# Side-chain replacements in a minibinder against a Microbulbifer SpoIIAA-like protein

The target is a SpoIIAA-like protein from Microbulbifer.

Target sequence: MKYKITWEKKLVCVDYFGEVTNKDIETAHFELNGDDRFYACDYLILNASECDLSAVSVPGLFRVIGTDLGATRTNQTLKVAMVTTSSINIERIKEYIERNRALNTPWEFKMLPSVEEAKKWFGV

Starting binder sequence: DDDDVREEIERIIESAEDDDPEDLLMKLLKLLRRLINSGSPPSSHAVPIVLDKIAEIADEEEDD

Co-folded model of the target and the binder:
Amino acid sequence: MKYKITWEKKLVCVDYFGEVTNKDIETAHFELNGDDRFYACDYLILNASECDLSAVSVPGLFRVIGTDLGATRTNQTLKVAMVTTSSINIERIKEYIERNRALNTPWEFKMLPSVEEAKKWFGV
Amino acid sequence: DDDDVREEIERIIESAEDDDPEDLLMKLLKLLRRLINSGSPPSSHAVPIVLDKIAEIADEEEDD
Repeated sequence: MKYKITWEKKLVCVDYFGEVTNKDIETAHFELNGDDRFYACDYLILNASECDLSAVSVPGLFRVIGTDLGATRTNQTLKVAMVTTSSINIERIKEYIERNRALNTPWEFKMLPSVEEAKKWFGV
Repeated sequence: DDDDVREEIERIIESAEDDDPEDLLMKLLKLLRRLINSGSPPSSHAVPIVLDKIAEIADEEEDD
């Protein structure tokens, strides 16, 4: 299993592990966005601190971005913290953020160095 | 309706005369964003139709 989803009341965390592919991310986002609890979440952590995103391709990110746009129909106020310190992971995550901003996706996106910093940004 | 969305996808593809498929994918994502923003339910399948086309194009780019 390349990811684990942990649900709390207003926060959901996706932890990624090992060599992560576009398919792994797509599968995780599909599971996340399809869960009945998603509409009530204010905060999402995408934790890439224990994974390697070097196999993630830019074309594949467009599939994930499309899925997330679809999910905005049920949740328009999400704050998304993407956690990493790896320069390779940072590069891949920047592509995801930049494309969402160009599309005016209603969610807020920040790249942060730790889950602790993410929770500090959320105020939890 | 579904046919209207399929026709719009075809218009977008025909207007894209570049060898930069990322620009095409962005145009399709912008169509998706417009469908969601309109608040209208043009059809229950409109969003999946655009998503399927995005996936098709993205898969072709990964295979090259």

All structures here are computed, and every effect on binding is a prediction drawn from them rather than a measurement.

## Round 1: L to T at position 29, A to M at position 58

Binder L29, in helix 2, rests against target F62, I65 and L103, while A58, in helix 3, meets target P59 and R63. With these replacements, predicted binding gets much worse. The variant cannot be placed reliably on the target. Branched threonine may distort the helix, or methionine may crowd its site.

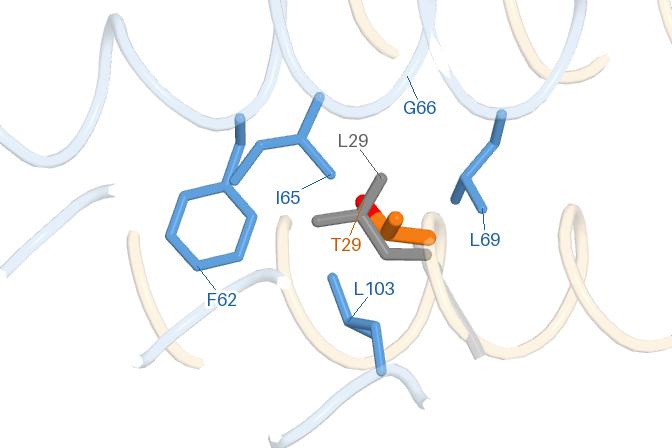
L to T at position 29 near target F62, I65 and L103, with the old side chain gray, the new one orange and target residues blue. Here and below, any dashes link polar atoms that lie close in one sampled model; some don't hold up in repeat predictions, and the text doesn't count them.

## Round 2: R to K at position 33, A to S at position 55

Binder R33 hydrogen-bonds to the backbone of target N104, and A55 touches target R63. If tested, this pair should come out about level with the best design so far. K33 keeps the bond, adds one to the target L103 backbone and lies along L69 and L103. S55 still touches target R63, which gains a salt bridge with binder E62. These conservative replacements bring no clear advantage, and the starting design stays.

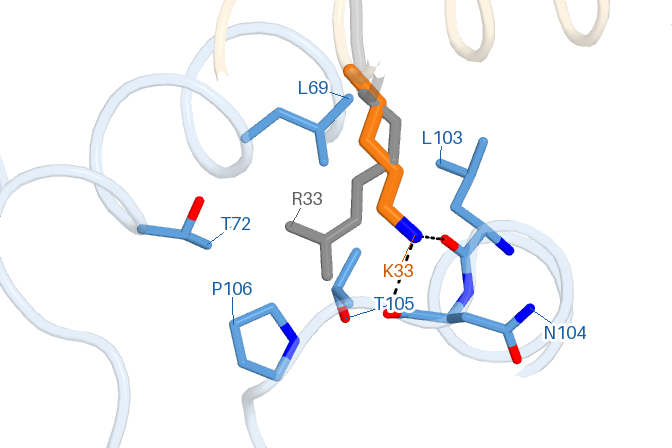
R to K at position 33 near target L69, L103 and N104.

## Round 3: L to R at position 29, L to M at position 51

Binder L29 sits among target F62, I65 and L103, and L51 covers target G66. The variant is predicted to bind far more loosely. No dependable binding arrangement emerges. A long, charged arginine probably fits poorly among nonpolar neighbors, although methionine may share the blame.

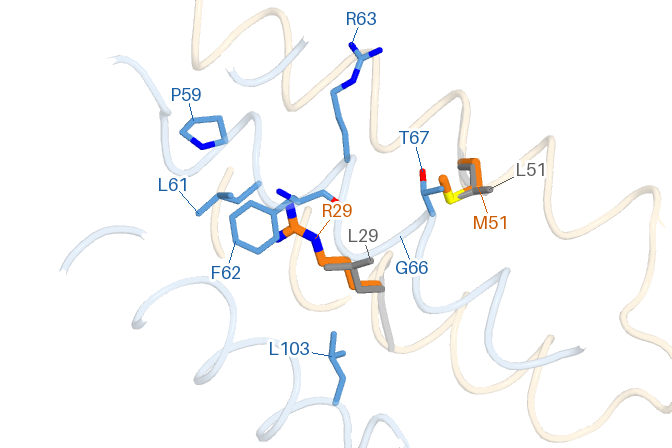
L to R at position 29 and L to M at position 51, laid onto the earlier design's pose near target F62, G66 and L103.

## Round 4: V to Q at position 47, I to L at position 54

In helix 3, binder V47 contacts target R73 and I54 contacts target F62. Here, modeled binding gets worse. Q47 only grazes target G70 and R73, while L54 touches both F62 and R63. Leucine may fit the aromatic ring less well, but the contacts offer no clear explanation.

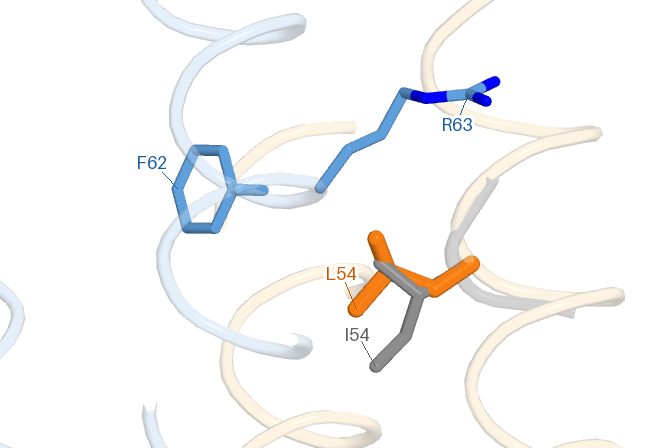
I to L at position 54 beside target F62 and R63.

## Round 5: L to Y at position 31, A to S at position 55

Binder L31, in helix 2, has no lasting contact with the target, and A55 touches target R63. This pair is expected to come out ahead of the best design so far, and both replacements are carried forward.

Y31 also stays clear of the target, and S55 remains against R63. Binder E62 gains a salt bridge to target R63, while binder A58 leaves target P59. The same serine and bridge appeared in round 2 without a net gain, so the contacts do not settle the cause. Tyrosine could act indirectly through the binder's fold.

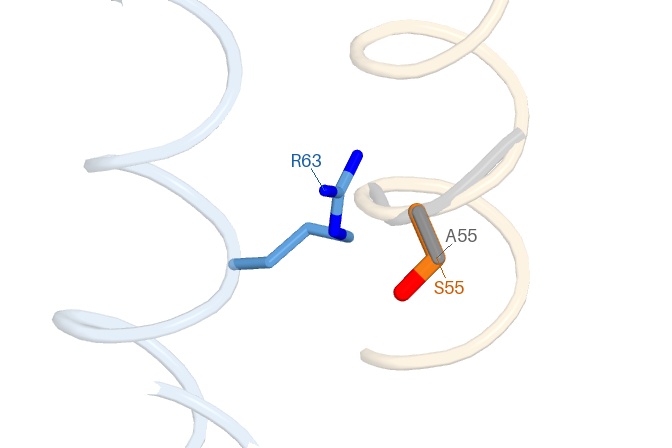
A to S at position 55 beside target R63.

## Round 6: L to I at position 25, E to K at position 61

Binder L25 lies against target F62, and E61 against target P59. The variant binds far more loosely in the prediction. I25 still reaches F62, but K61 has no persistent target contact. Binder R33 picks up target P106, while binder L29, L32 and I54 lose target I65, G66 and F62, respectively. Branching near the backbone at 25 or charge reversal at 61 may unsettle the central nonpolar patch.

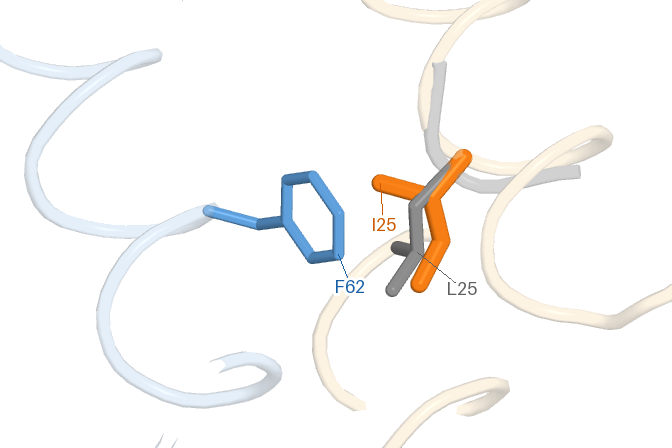
L to I at position 25 beside target F62.

## Round 7: M to E at position 26, I to Y at position 54

Binder M26 spans target F62, R99 and L103, and I54 also meets F62. With this pair, predicted binding gets much worse. The modeled placement is too uncertain to assign contacts. Glutamate would bring charge against F62 and L103, and tyrosine may be too bulky beside F62.

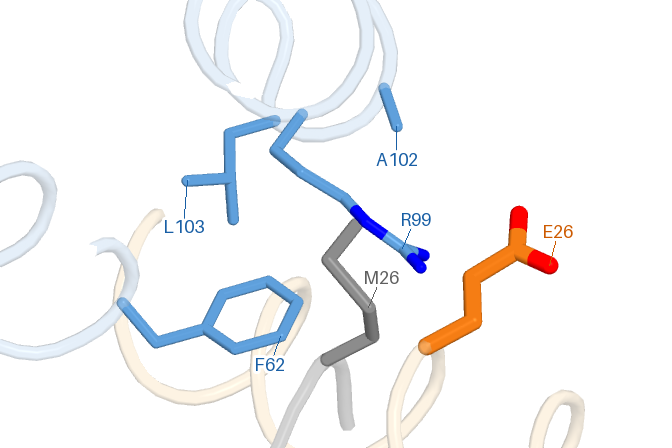
M to E at position 26 near target F62, R99 and L103.

## Round 8: E to L at position 22, E to A at position 61

Binder E22 touches target F62 and forms a salt bridge with target R99, while E61 rests on target P59. If tested, the variant should come out ahead of the best design so far, and both replacements are kept.

L22 gives up the bridge and covers target V58, P59 and F62. A61 retains P59, and binder E62 fits more closely against target S57. Nonpolar side chains plausibly suit the surface around this proline better than glutamates, which are costly to remove from water. The credit belongs to the pair.

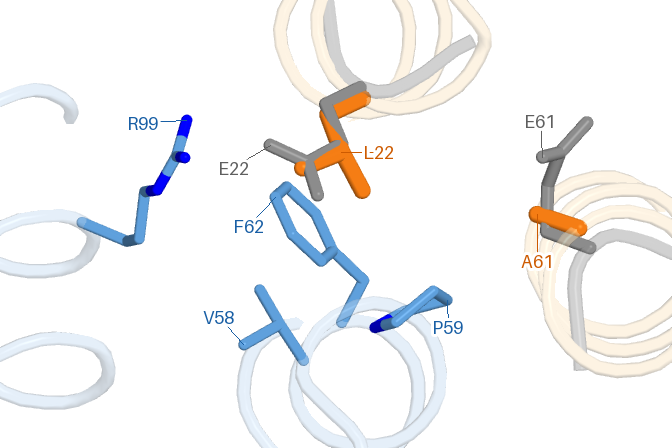
E to L at position 22 and E to A at position 61 near target V58, P59, F62 and R99.

## Round 9: L to Q at position 29, E to D at position 62

Binder L29 contacts target F62, I65 and L103. Binder E62 touches target S57 and P59, hydrogen-bonds to S57 and the G60 backbone, and forms a salt bridge with R63. The variant is predicted to bind far more loosely.

Q29 touches target F62 and L103 and bonds to the F62 backbone, but loses I65. Binder K30 gains target L103. D62 keeps P59 and the S57 bond but loses the G60 bond and the R63 bridge. Aspartate seems too short for this network, and glutamine may bury its amide unfavorably.

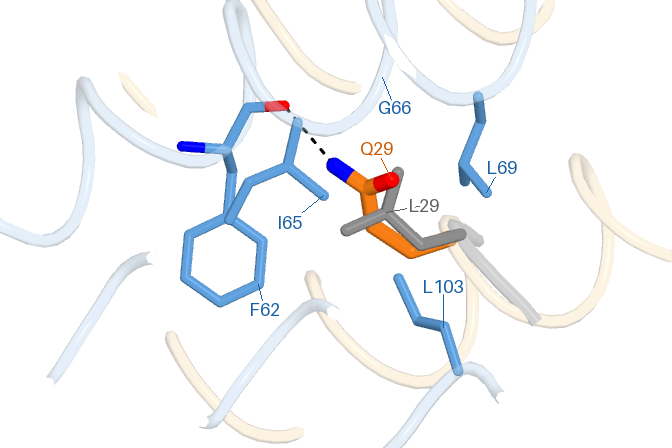
L to Q at position 29 near target F62, I65 and L103.

## Round 10: L to H at position 32, A to Y at position 61

Binder L32 covers target G66 and L69, and A61 touches target P59. Computed binding gets much worse with these replacements. Both keep their neighbors, and H32 adds a hydrogen bond to the G66 backbone.

Binder L25 gains target P59, L51 gains target R63, and the I36 backbone bonds to target R73. Meanwhile, binder V47 and E62 lose target R73 and P59, respectively. The new rings may shift the binder into a poorer fit.

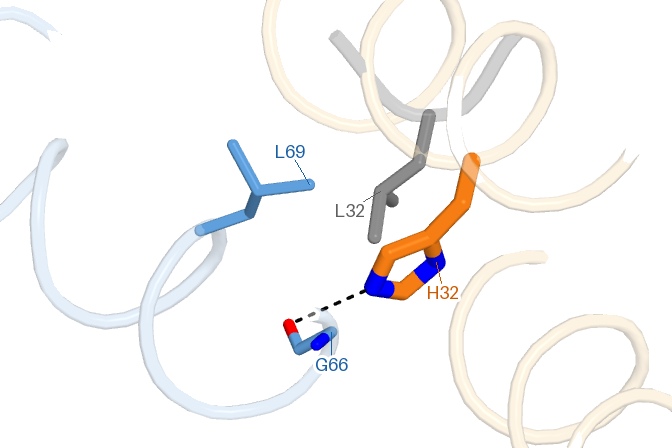
L to H at position 32 beside target G66 and L69.

## Round 11: V to A at position 47, D to T at position 59

Binder V47 touches target R73, and D59 forms a salt bridge with target R63. This variant is expected to outperform the best design so far, and both replacements are carried forward.

A47 makes no regular target contact, T59 hydrogen-bonds to R63, and binder E62 loses its bond to the target G60 backbone. The contacts do not explain the gain. Alanine may stabilize helix 3, or a neutral partner may suffice for an arginine already paired with binder E62.

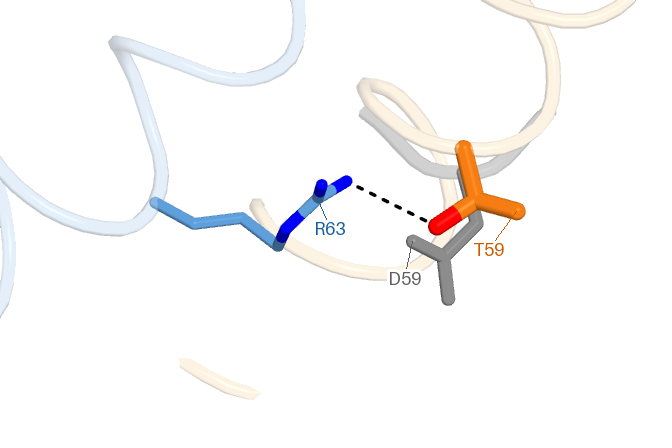
D to T at position 59 beside target R63.

## Round 12: L to R at position 32, R to K at position 33

Binder L32 covers target G66 and L69. R33 now lies along target L69 and L103 and bonds to the L103 backbone. The variant is predicted to bind more loosely. Both new residues keep those contacts, with R32 adding a backbone bond to target G66 and K33 one to target N104. Lysine was tolerated in round 2, which tentatively points to the charge at 32 as the liability.

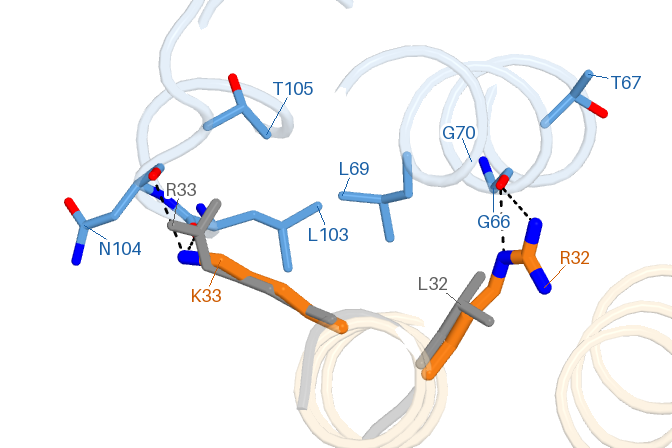
L to R at position 32 and R to K at position 33 near target G66, L69, L103 and N104.

## Round 13: L to H at position 22, I to V at position 36

Binder L22 meets target V58, P59 and F62, and I36 meets target L69 and R73. Here, predicted binding gets worse. H22 loses P59, while V36 keeps the same neighbors with a shorter side chain. Either may reduce the nonpolar surface buried.

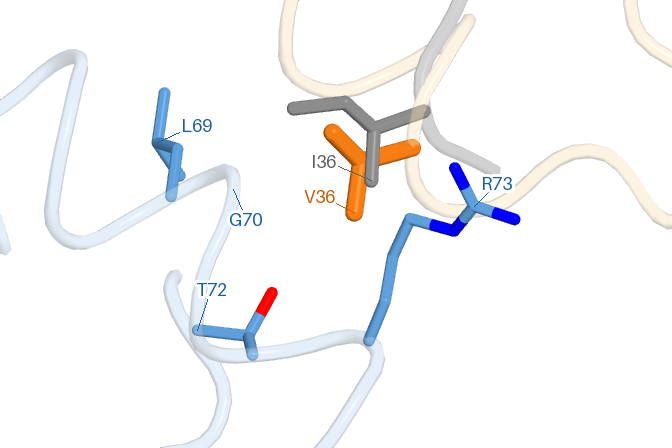
I to V at position 36 near target L69 and R73.

## Round 14: L to E at position 22, T to W at position 59

Binder L22 covers target V58, P59 and F62, and T59 hydrogen-bonds to target R63. If tested, this pair should fall far behind the best design so far. E22 restores the salt bridge to target R99 but loses P59, and W59 touches R63 without the hydrogen bond. Binder K30 gains target L103, while binder E62 sits less closely against target S57. As round 8 suggested, the R99 bridge may be worth less than nonpolar coverage, though tryptophan's bulk could also matter.

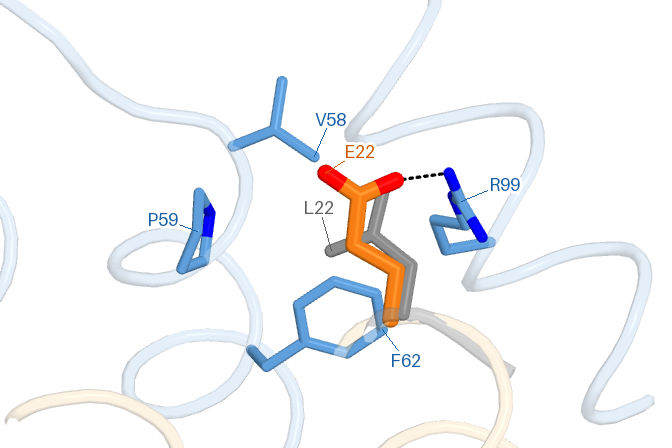
L to E at position 22 near target V58, P59, F62 and R99.

## Round 15: L to Y at position 29, K to M at position 30

Binder L29 sits against target F62, I65 and L103, while K30 only brushes target A102 and L103. The variant is expected to bind far more loosely. It finds no trustworthy position on the target. Tyrosine may overfill the space at 29, although methionine's effect is not isolated.

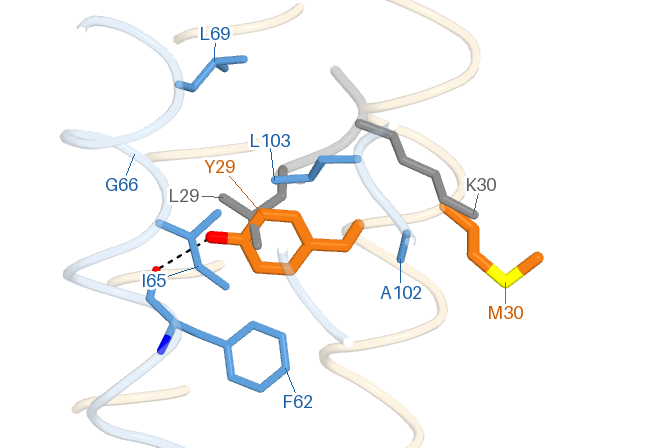
L to Y at position 29 and K to M at position 30 near target F62, I65, A102 and L103.

## Round 16: L to Q at position 32, T to D at position 59

Binder L32 lies over target G66 and L69, and T59 bonds to target R63. With these replacements, modeled binding gets worse. Q32 keeps both neighbors and bonds to the G66 backbone, D59 restores the R63 salt bridge, and binder A58 regains target P59. As with histidine and arginine at 32, the backbone bond may not repay the cost of burying a polar group. Aspartate may also undo part of the gain from round 11.

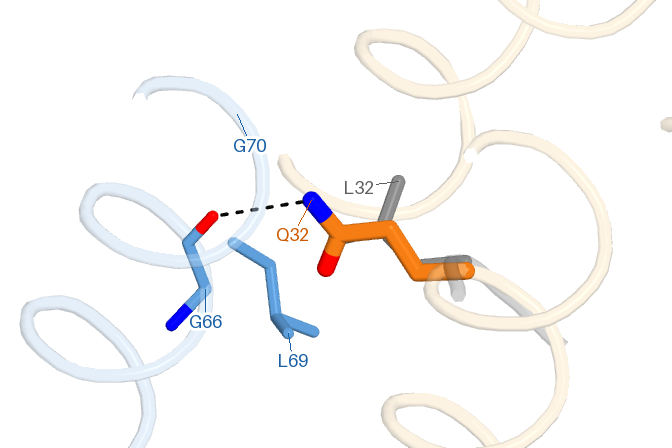
L to Q at position 32 near target G66, L69 and G70.

## Round 17: L to Y at position 22, L to S at position 29

Binder L22 touches target V58, P59 and F62, and L29 touches target F62, I65 and L103. This pair should come out about level with the best design so far and is not kept.

Y22 preserves leucine's contacts, whereas S29 retains only L103. Binder K30 gains target L103, and binder M26 loses target R99. Leucine at 29 is therefore not indispensable in the predictions. Small, unbranched serine may avoid the strain of the other replacements, or tyrosine may offset a loss.

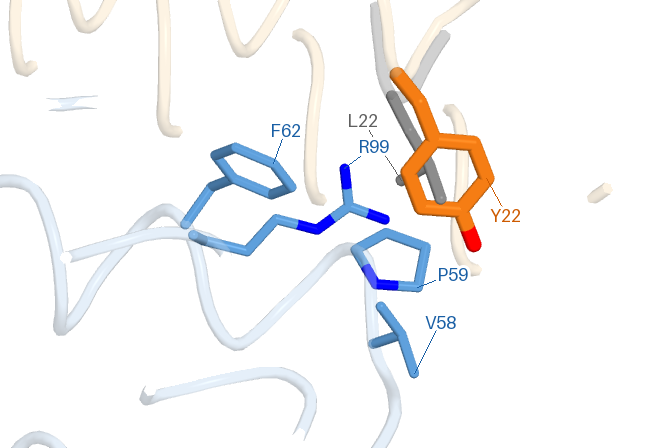
L to Y at position 22 near target V58, P59, F62 and R99.

## The final design

The overall best is the design from round 11, which is predicted to bind far better than the start, with a confidently modeled interface. It carries L22, Y31, A47, S55, T59 and A61.

Final sequence: DDDDVREEIERIIESAEDDDPLDLLMKLLKYLRRLINSGSPPSSHAAPIVLDKISEIATEAEDD

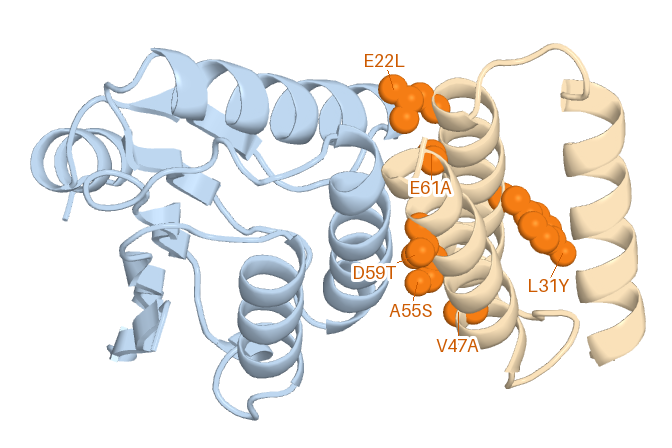
The whole final complex, with the target pale blue, the binder pale orange and side chains that differ from the start as orange spheres.

## What the target wants from a binder

Because the replacements came in pairs, preferences at single positions are inferences. The predictions favor nonpolar coverage of target F62 by binder L22, L25, M26, L29 and I54. Position 22 does best when it also reaches target P59, as leucine and tyrosine do. Leucine is the safest choice at 29, with serine tolerated alongside Y22. Binder L32 and L51 cover target G66, and I36 extends the patch to target L69 and R73.

At the edges, the predictions favor arginine or perhaps lysine at 33 for the backbone around target L103, and small residues at 47 and 61. Binder S55, T59 and E62 surround target R63, with glutamate long enough to reach target S57 as well.

The predictions disfavor polar side chains at 32, charge at 22, 26 or 29, bulky rings at 29, 54, 59 or 61, and shortening binder E62. An added hydrogen bond or salt bridge is generally a poor trade here when it costs a well-fitted nonpolar side chain.